Student: The target is an AGE family epimerase/isomerase from Eubacteriales.

Target sequence: MDAKYRIDTQENKKFMKDMTQSLLEFGKHFASPAGSAYYLGDDGTPCVDRPRETWITCRMAHVYSMGCMLGYPDSDKLVGKALKGLTGELRDKEFGGWYSGITSDGKILPNKQCYAHAFEILAASSAILARKIRFISCVPGNVDII

Starting binder: HRSSFSPESLKEVIRQLAEGDRSSDPAFGLFKFLEGIAEAFRSGELSREEFQDLLIILLLFTFKDIFRPSFSPFSYDEFFRLFEDFPD

The two are predicted to dock like this:
Amino acid sequence: MDAKYRIDTQENKKFMKDMTQSLLEFGKHFASPAGSAYYLGDDGTPCVDRPRETWITCRMAHVYSMGCMLGYPDSDKLVGKALKGLTGELRDKEFGGWYSGITSDGKILPNKQCYAHAFEILAASSAILARKIRFISCVPGNVDII
Amino acid sequence: HRSSFSPESLKEVIRQLAEGDRSSDPAFGLFKFLEGIAEAFRSGELSREEFQDLLIILLLFTFKDIFRPSFSPFSYDEFFRLFEDFPD
């Protein structure tokens, strides 16, 4: 067993921390003006010609909720953007649940996929946990969620 | 005193995430794992450093699952090699 591939070595802990920071930086431009999440290109640029989708938006709420707990700057604001999308344009306010997405020209994709709703639960739960753990002092604010 | 976070339970979560399953089970597993480490941290079973180390692992697996088609800042082979040394 090669010790440099163990997760508990100082070299590998630093590698994972550096990777985490790079990934959080990569994903931080996900939000549309309405808060729903774009697919991201290879450099983190939003793919504005692709639909904004609920499952991506939920996972961004989850990821940046963990960013809050890790002290990554502005993560609380990014969670807020994702939750704005989930409580706004992605929500089917008439019949309940969430659409699968919205096309670049504003067409609702009304198909409500089971796994998208599971990730919506994950997003809300992660945001609640981040607020409970917010003793990480560099993360300001309070985000009300569902 | 940390029985909820044995190498076997973590290895199973990692395996499920690495398979790229889009069903509800991986999402529920992510939540249960996050809830568990958060509660262990609040109760004092995990130190702040231990909690942050586990959060980093969870985030990297979640990121792989979320950004898989559009982002790879390093080889997923390099990432998964970090977890091959978990005891069975």

Every structure here is predicted, and every binding outcome is computed from those structures rather than measured.

What happens when the binder takes Glu35Gln, Phe51Ala, Leu55Phe and Asp65Asn?

Tutor: It scores below the start, which remains the running best. Position 35 is in the binder's second helix and the others are in its third. Neither design is placed reliably on the target, so contacts cannot explain the drop.

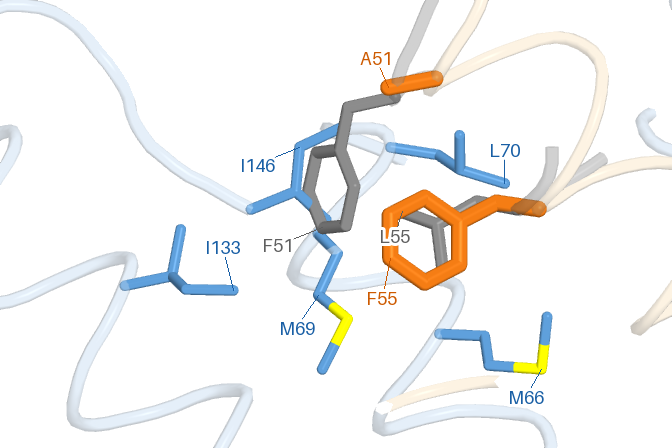
Leu55Phe and Phe51Ala near target Met66, Leu70 and Ile133, with old side chains gray, new ones orange and target residues blue. In every panel, a dashed line is a polar contact in that particular model; only those that persist from model to model count as bonds in the text.

Student: What about Leu34Lys, Glu49Gln and Phe63Tyr?

Tutor: Predicted binding is about the same, so the start stays. These mutations alter charge and polarity in the second and third helices, but the binder's placement remains uncertain.

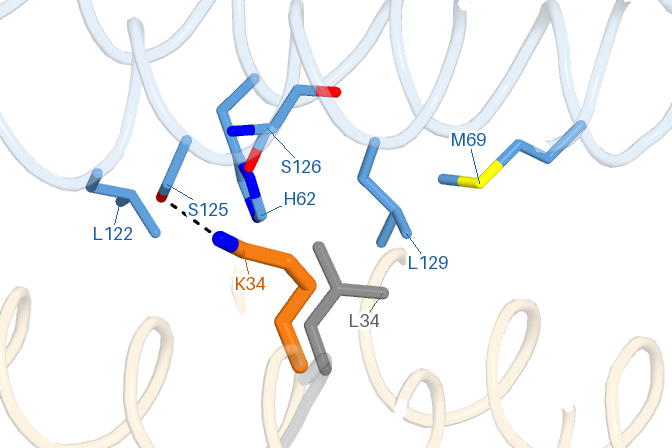
Leu34Lys near target Leu122, Ser126 and Leu129.

Student: And Phe41Val, Gln52Met, Leu55Met and Ser70Val?

Tutor: Together they are predicted to impair binding and are dropped. They change the same two helices and the following loop, again with no dependable contacts to explain the result.

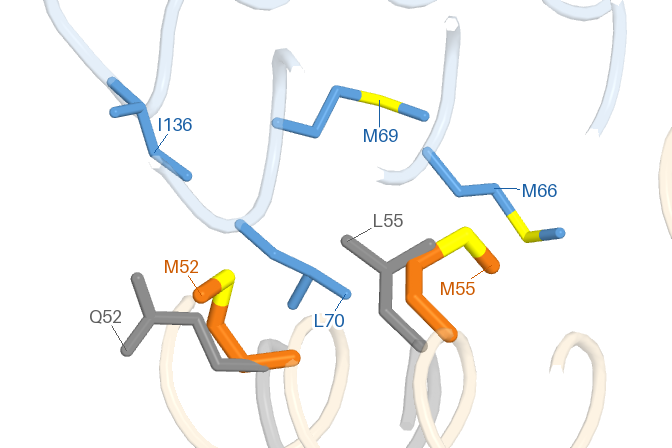
Leu55Met and Gln52Met near target Met66, Met69 and Leu70.

Student: How do Arg22Lys and Leu60Met fare?

Tutor: They score about level with the start and are not kept. Both are conservative, preserving a positive charge in a loop and a hydrophobic side chain in the third helix. No clear binding mode emerges.

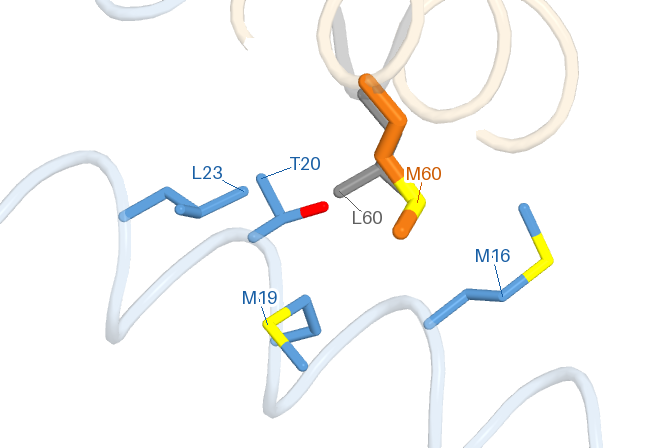
Leu60Met near target Met16, Met19, Thr20 and Leu23.

Student: What comes of Arg48Ser, Leu59Ile, Phe71Leu and Leu82Glu?

Tutor: This step leaves predicted binding roughly unchanged, and the start is still the running best. The mutations span the third helix, a loop and the fourth helix without settling where the binder sits.

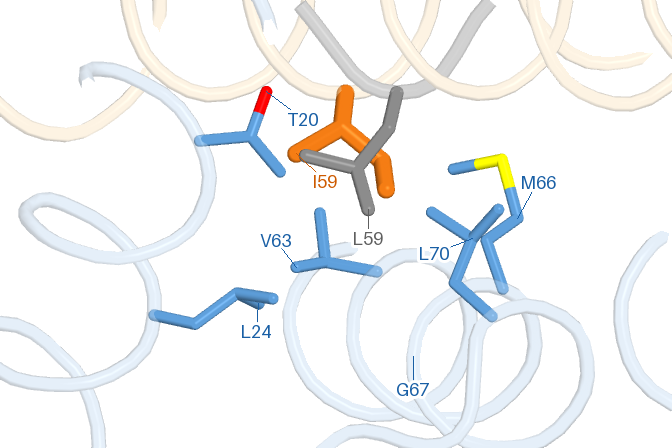
Leu59Ile near target Thr20, Leu24 and Met66.

Student: What about Ile56Met, Leu59Ile and Thr62Asp?

Tutor: They are predicted to boost binding greatly, and this becomes the running best. The binder now has a well-defined placement, with all three third-helix residues touching the target's helices. Flexible Met56 lies against target Met16, Lys17, Thr20 and Leu70, while Ile59 meets target Thr20 and Met66. Asp62 forms a salt bridge with target Arg59, hydrogen-bonds to His62 and touches Val63.

Hydrophobic packing beside a matched charge plausibly fixes the helix in place. No mutation earns the credit alone, and Leu59Ile brings no gain in the previous combination.

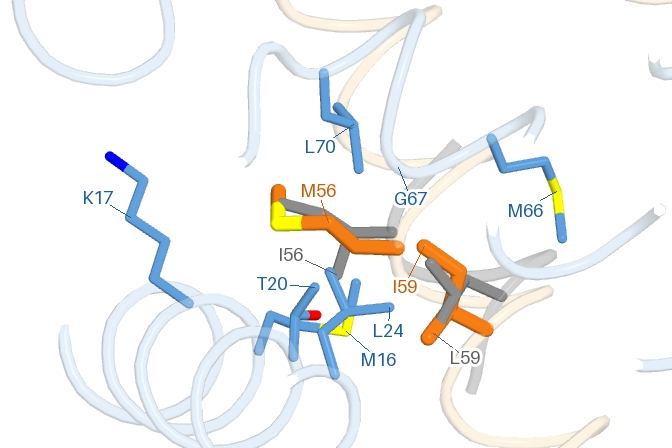
Leu59Ile and Ile56Met near target Met16, Thr20, Met66 and Leu70.

Student: What do Ile59Leu, Phe71Met and Phe83Leu do?

Tutor: The result scores far below the running best and is discarded. Beforehand, binder Ile59 contacts target Thr20 and Met66, loop residue Phe71 contacts target Leu23 and Phe26, and fourth-helix Phe83 contacts target Tyr5. Afterwards, the placement is uncertain again. All three remain hydrophobic, so side-chain shape may matter, though we cannot tell at which position.

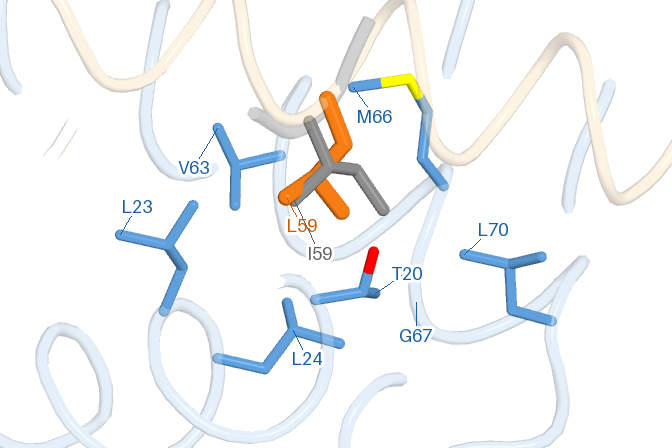
Ile59Leu near target Thr20, Leu24 and Met66.

Student: And Phe67Tyr with Asp85Ser?

Tutor: This pair is predicted to improve binding and is carried forward. In the loop after the third helix, Tyr67 keeps phenylalanine's contacts with target Phe26, Tyr39, Leu40 and Met60, adds Ile56, and hydrogen-bonds to the backbone of Tyr38. A hydroxyl that finds a partner while the ring stays packed may explain the gain.

However, binder Ser85 also begins to graze target Ile7, and binder Ser70 gains a hydrogen bond to target Asp42, while some packing on target Met16 and Met19 is lost.

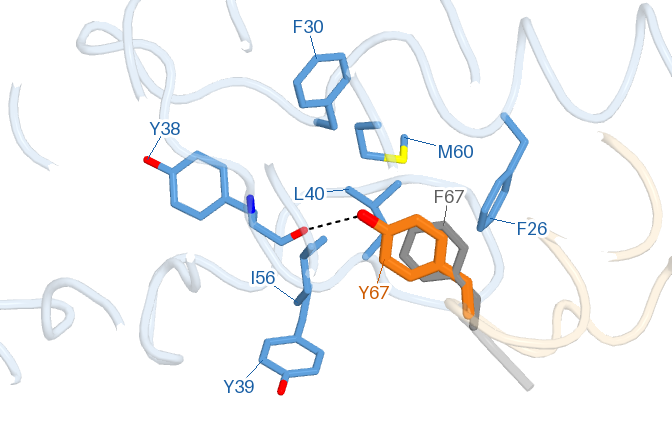
Phe67Tyr near target Phe26, Tyr38, Tyr39 and Leu40.

Student: How about Leu17Val, Leu34Ser, Asp62Glu and Pro73Lys?

Tutor: They are predicted to diminish binding sharply, so none is kept. Binder Leu34 rests against target Ser126 and Leu129, whereas small, polar serine only brushes His62. Binder Glu62 retains the salt bridge and hydrogen bond, and positions 17 and 73 lose faint contacts. Lost second-helix packing is a reasonable suspect, though the longer glutamate could also shift the fit.

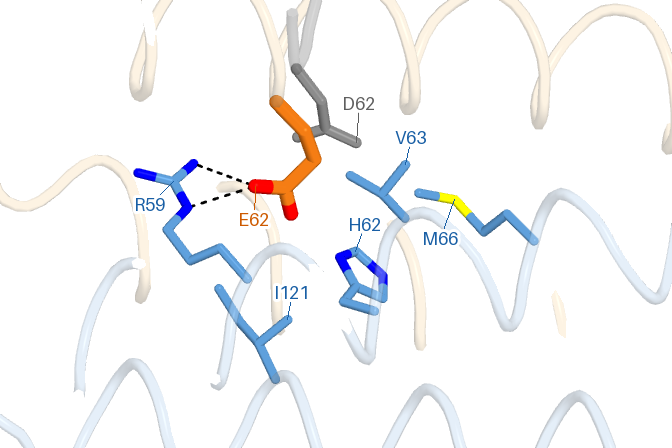
Asp62Glu near target Arg59, His62 and Val63.

Student: What follows from Pro7Phe, Phe71Val, Ser72Val and Phe86Glu?

Tutor: This design scores above the running best and replaces it. Binder Phe71 touches target Met19, Ser22, Leu23 and Phe26; the smaller valine keeps Phe26 and picks up Asp42. Binder Val72 and Glu86 make light new contacts with target Leu23 and Arg6 respectively, while Phe7 makes no lasting contact.

Elsewhere, the backbone of binder Ile66 gains a hydrogen bond to target Tyr39, although binder Ser24 loses one to target Cys114. The loop around position 71 may settle more comfortably, but no single cause is isolated.

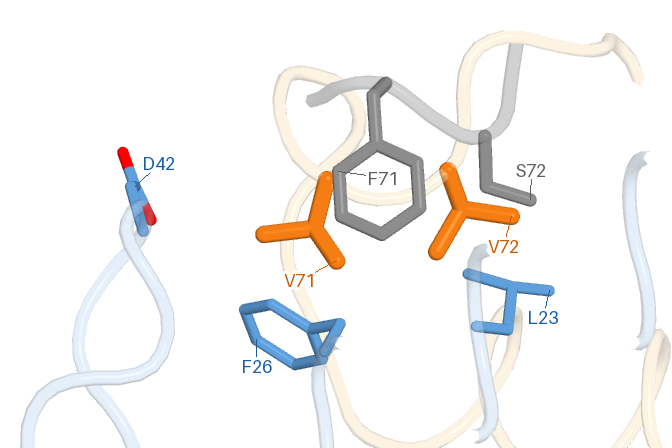
Phe71Val and Ser72Val near target Leu23, Phe26 and Asp42, with the old binder laid onto the new pose.

Student: What about Leu17Tyr, Arg48Leu and Ile66Leu?

Tutor: That set scores far below the running best and is dropped. Binder Leu66 still touches target Trp55 and Arg59, but loses Ile56 and the hydrogen bond to Tyr39. Binder position 48 gives up its packing against target Phe135. In the first helix, Tyr17 gains hydrogen bonds to target Arg59 and Tyr115, but these apparently do not offset the losses.

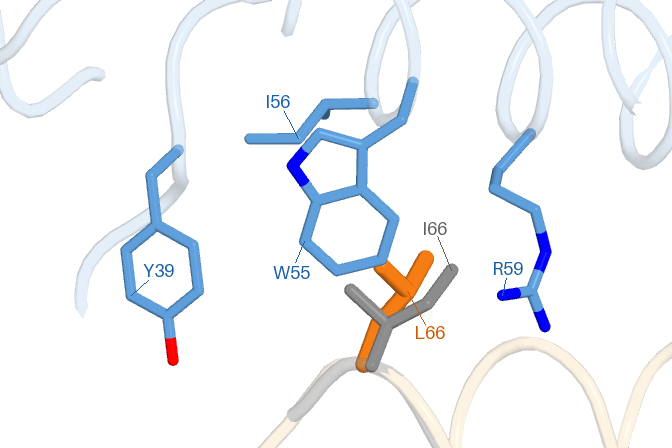
Ile66Leu near target Tyr39, Trp55, Ile56 and Arg59.

Student: And Phe28Leu, Phe63Met and Phe74Met?

Tutor: Predicted binding holds about steady, and the running best stays. Each lost ring narrows a contact: binder position 28 keeps only target Ala118, position 63 only Leu23, and position 74 only Phe15. New hydrogen bonds from binder Arg22 to target Tyr115 and from binder Ser24 to the target Cys114 backbone may compensate.

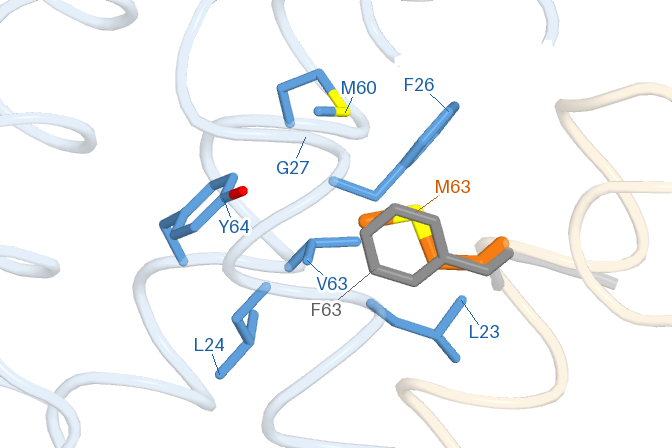
Phe63Met near target Leu23, Phe26, Gly27 and Val63.

Student: How do Ser3Val, Glu49Tyr, Met56Ser and Leu58Met fare?

Tutor: They are predicted to impair binding and are left behind. Glu49Tyr removes a salt bridge with target Lys13. Met56Ser keeps target Thr20 but no longer reaches Met16, Lys17 or Leu70. Either loss could matter, whereas binder position 58 still meets target Met66 and position 3 has no stable contact either way.

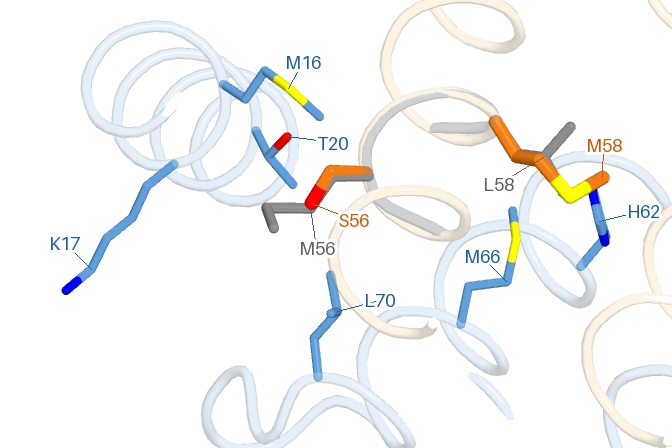
Met56Ser and Leu58Met near target Met16, Thr20, Met66 and Leu70.

Student: What do Gln52Glu, Asp62Tyr, Ile66Trp and Phe74Met do?

Tutor: This step is predicted to diminish binding greatly, so the running best stands. Binder Tyr62 still hydrogen-bonds to target His62 but, being neutral, cannot form the salt bridge with Arg59. Bulky Trp66 touches target Arg59 and Met60, losing Tyr39, Trp55 and Ile56. Binder Glu52 loses target Phe135, and binder Met74 loses target Met19. Phe74Met also appears in an earlier level result, so suspicion falls more on the other mutations.

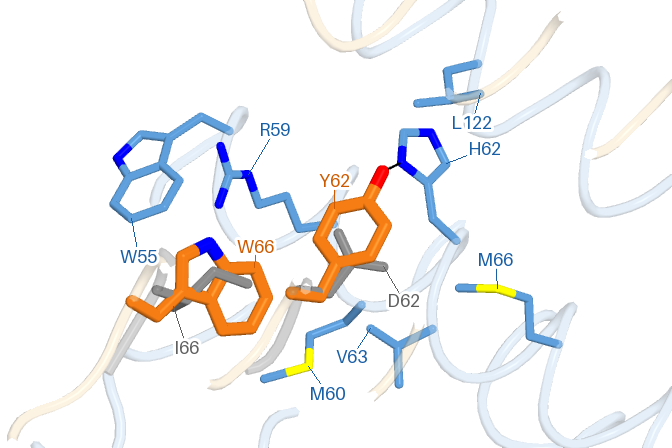
Asp62Tyr and Ile66Trp near target Trp55, Arg59, Met60 and His62.

Student: What about Phe5Leu, Leu17Arg and Glu45Arg?

Tutor: The design scores below the running best and is not kept. Binder Leu17 only skims target Arg59 and Tyr115, and arginine there puts a positive charge near Arg59. Repulsion may contribute, along with lost second-helix packing on target Phe119 and Ile121. The two loop positions, 5 and 45, have no consistent contact before or after.

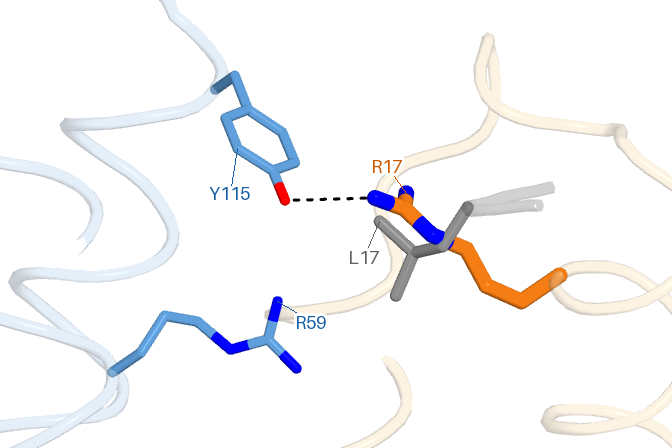
Leu17Arg near target Arg59 and Tyr115.

Student: And His1Trp, Leu17Phe, Asp53Ser and Phe63Trp?

Tutor: They are predicted to impair binding severely and are discarded. Binder Trp63 keeps target Leu23, Phe26, Gly27 and Val63 and adds Met60, while binder Phe17 reaches target Phe119. Trp1 finds no steady partner. Binder Ser53 loses target Ile7 and barely reaches Met16, and binder Phe28, Leu30 and Leu60 each lose some packing. The larger rings may displace neighbouring contacts, though that does not clearly explain so large a drop.

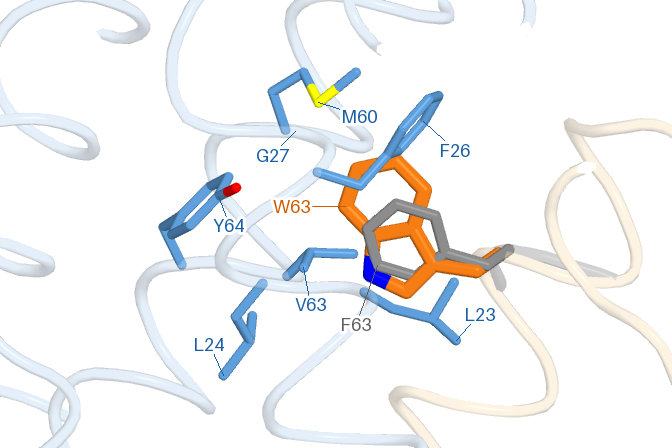
Phe63Trp near target Leu23, Phe26, Met60 and Val63.

Student: Which design is best overall?

Tutor: The one from the tenth step, which scores far above the start and has a confidently predicted interface. It carries Pro7Phe, Ile56Met, Leu59Ile, Thr62Asp, Phe67Tyr, Phe71Val, Ser72Val, Asp85Ser and Phe86Glu.

Final binder: HRSSFSFESLKEVIRQLAEGDRSSDPAFGLFKFLEGIAEAFRSGELSREEFQDLLMILILFDFKDIYRPSVVPFSYDEFFRLFESEPD

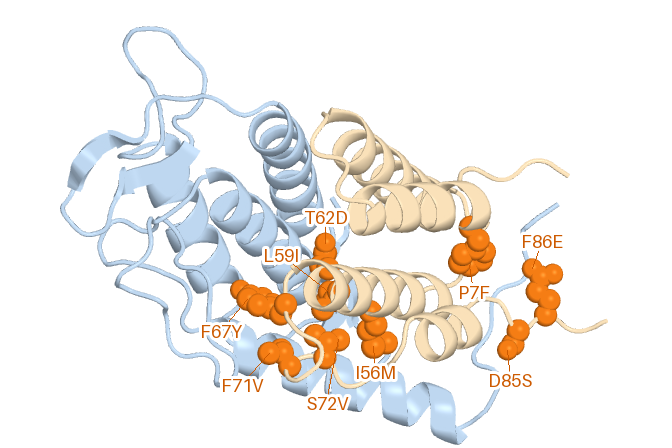
The whole final complex, with the target pale blue, the binder pale orange and side chains that differ from the start as orange spheres.

Student: So what does this target want from a binder?

Tutor: The predictions favor a third helix with a hydrophobic face, including long Met56 and branched Ile59, against the patch around target Met16, Thr20, Met66 and Leu70. Acidic residues flank it: binder Asp62 and Asp65 pair with target Arg59, and binder Glu49 with target Lys13.

Further along, they favor Ile66 against target Trp55 and Ile56, a tyrosine at 67 beside target Phe26 and Tyr39, and a compact valine at 71. On the second helix, hydrophobic Leu30, Phe31 and Leu34 cover the target stretch from Phe119 to Leu129.

They disfavor combinations that shrink binder position 34 or 56 to serine, replace Asp62 or Ile66, or put positive charge near target Arg59. Every set replacing binder Leu17 also scores lower, even when that position gains contacts. Because the mutations always come in groups, each single-position preference remains an inference.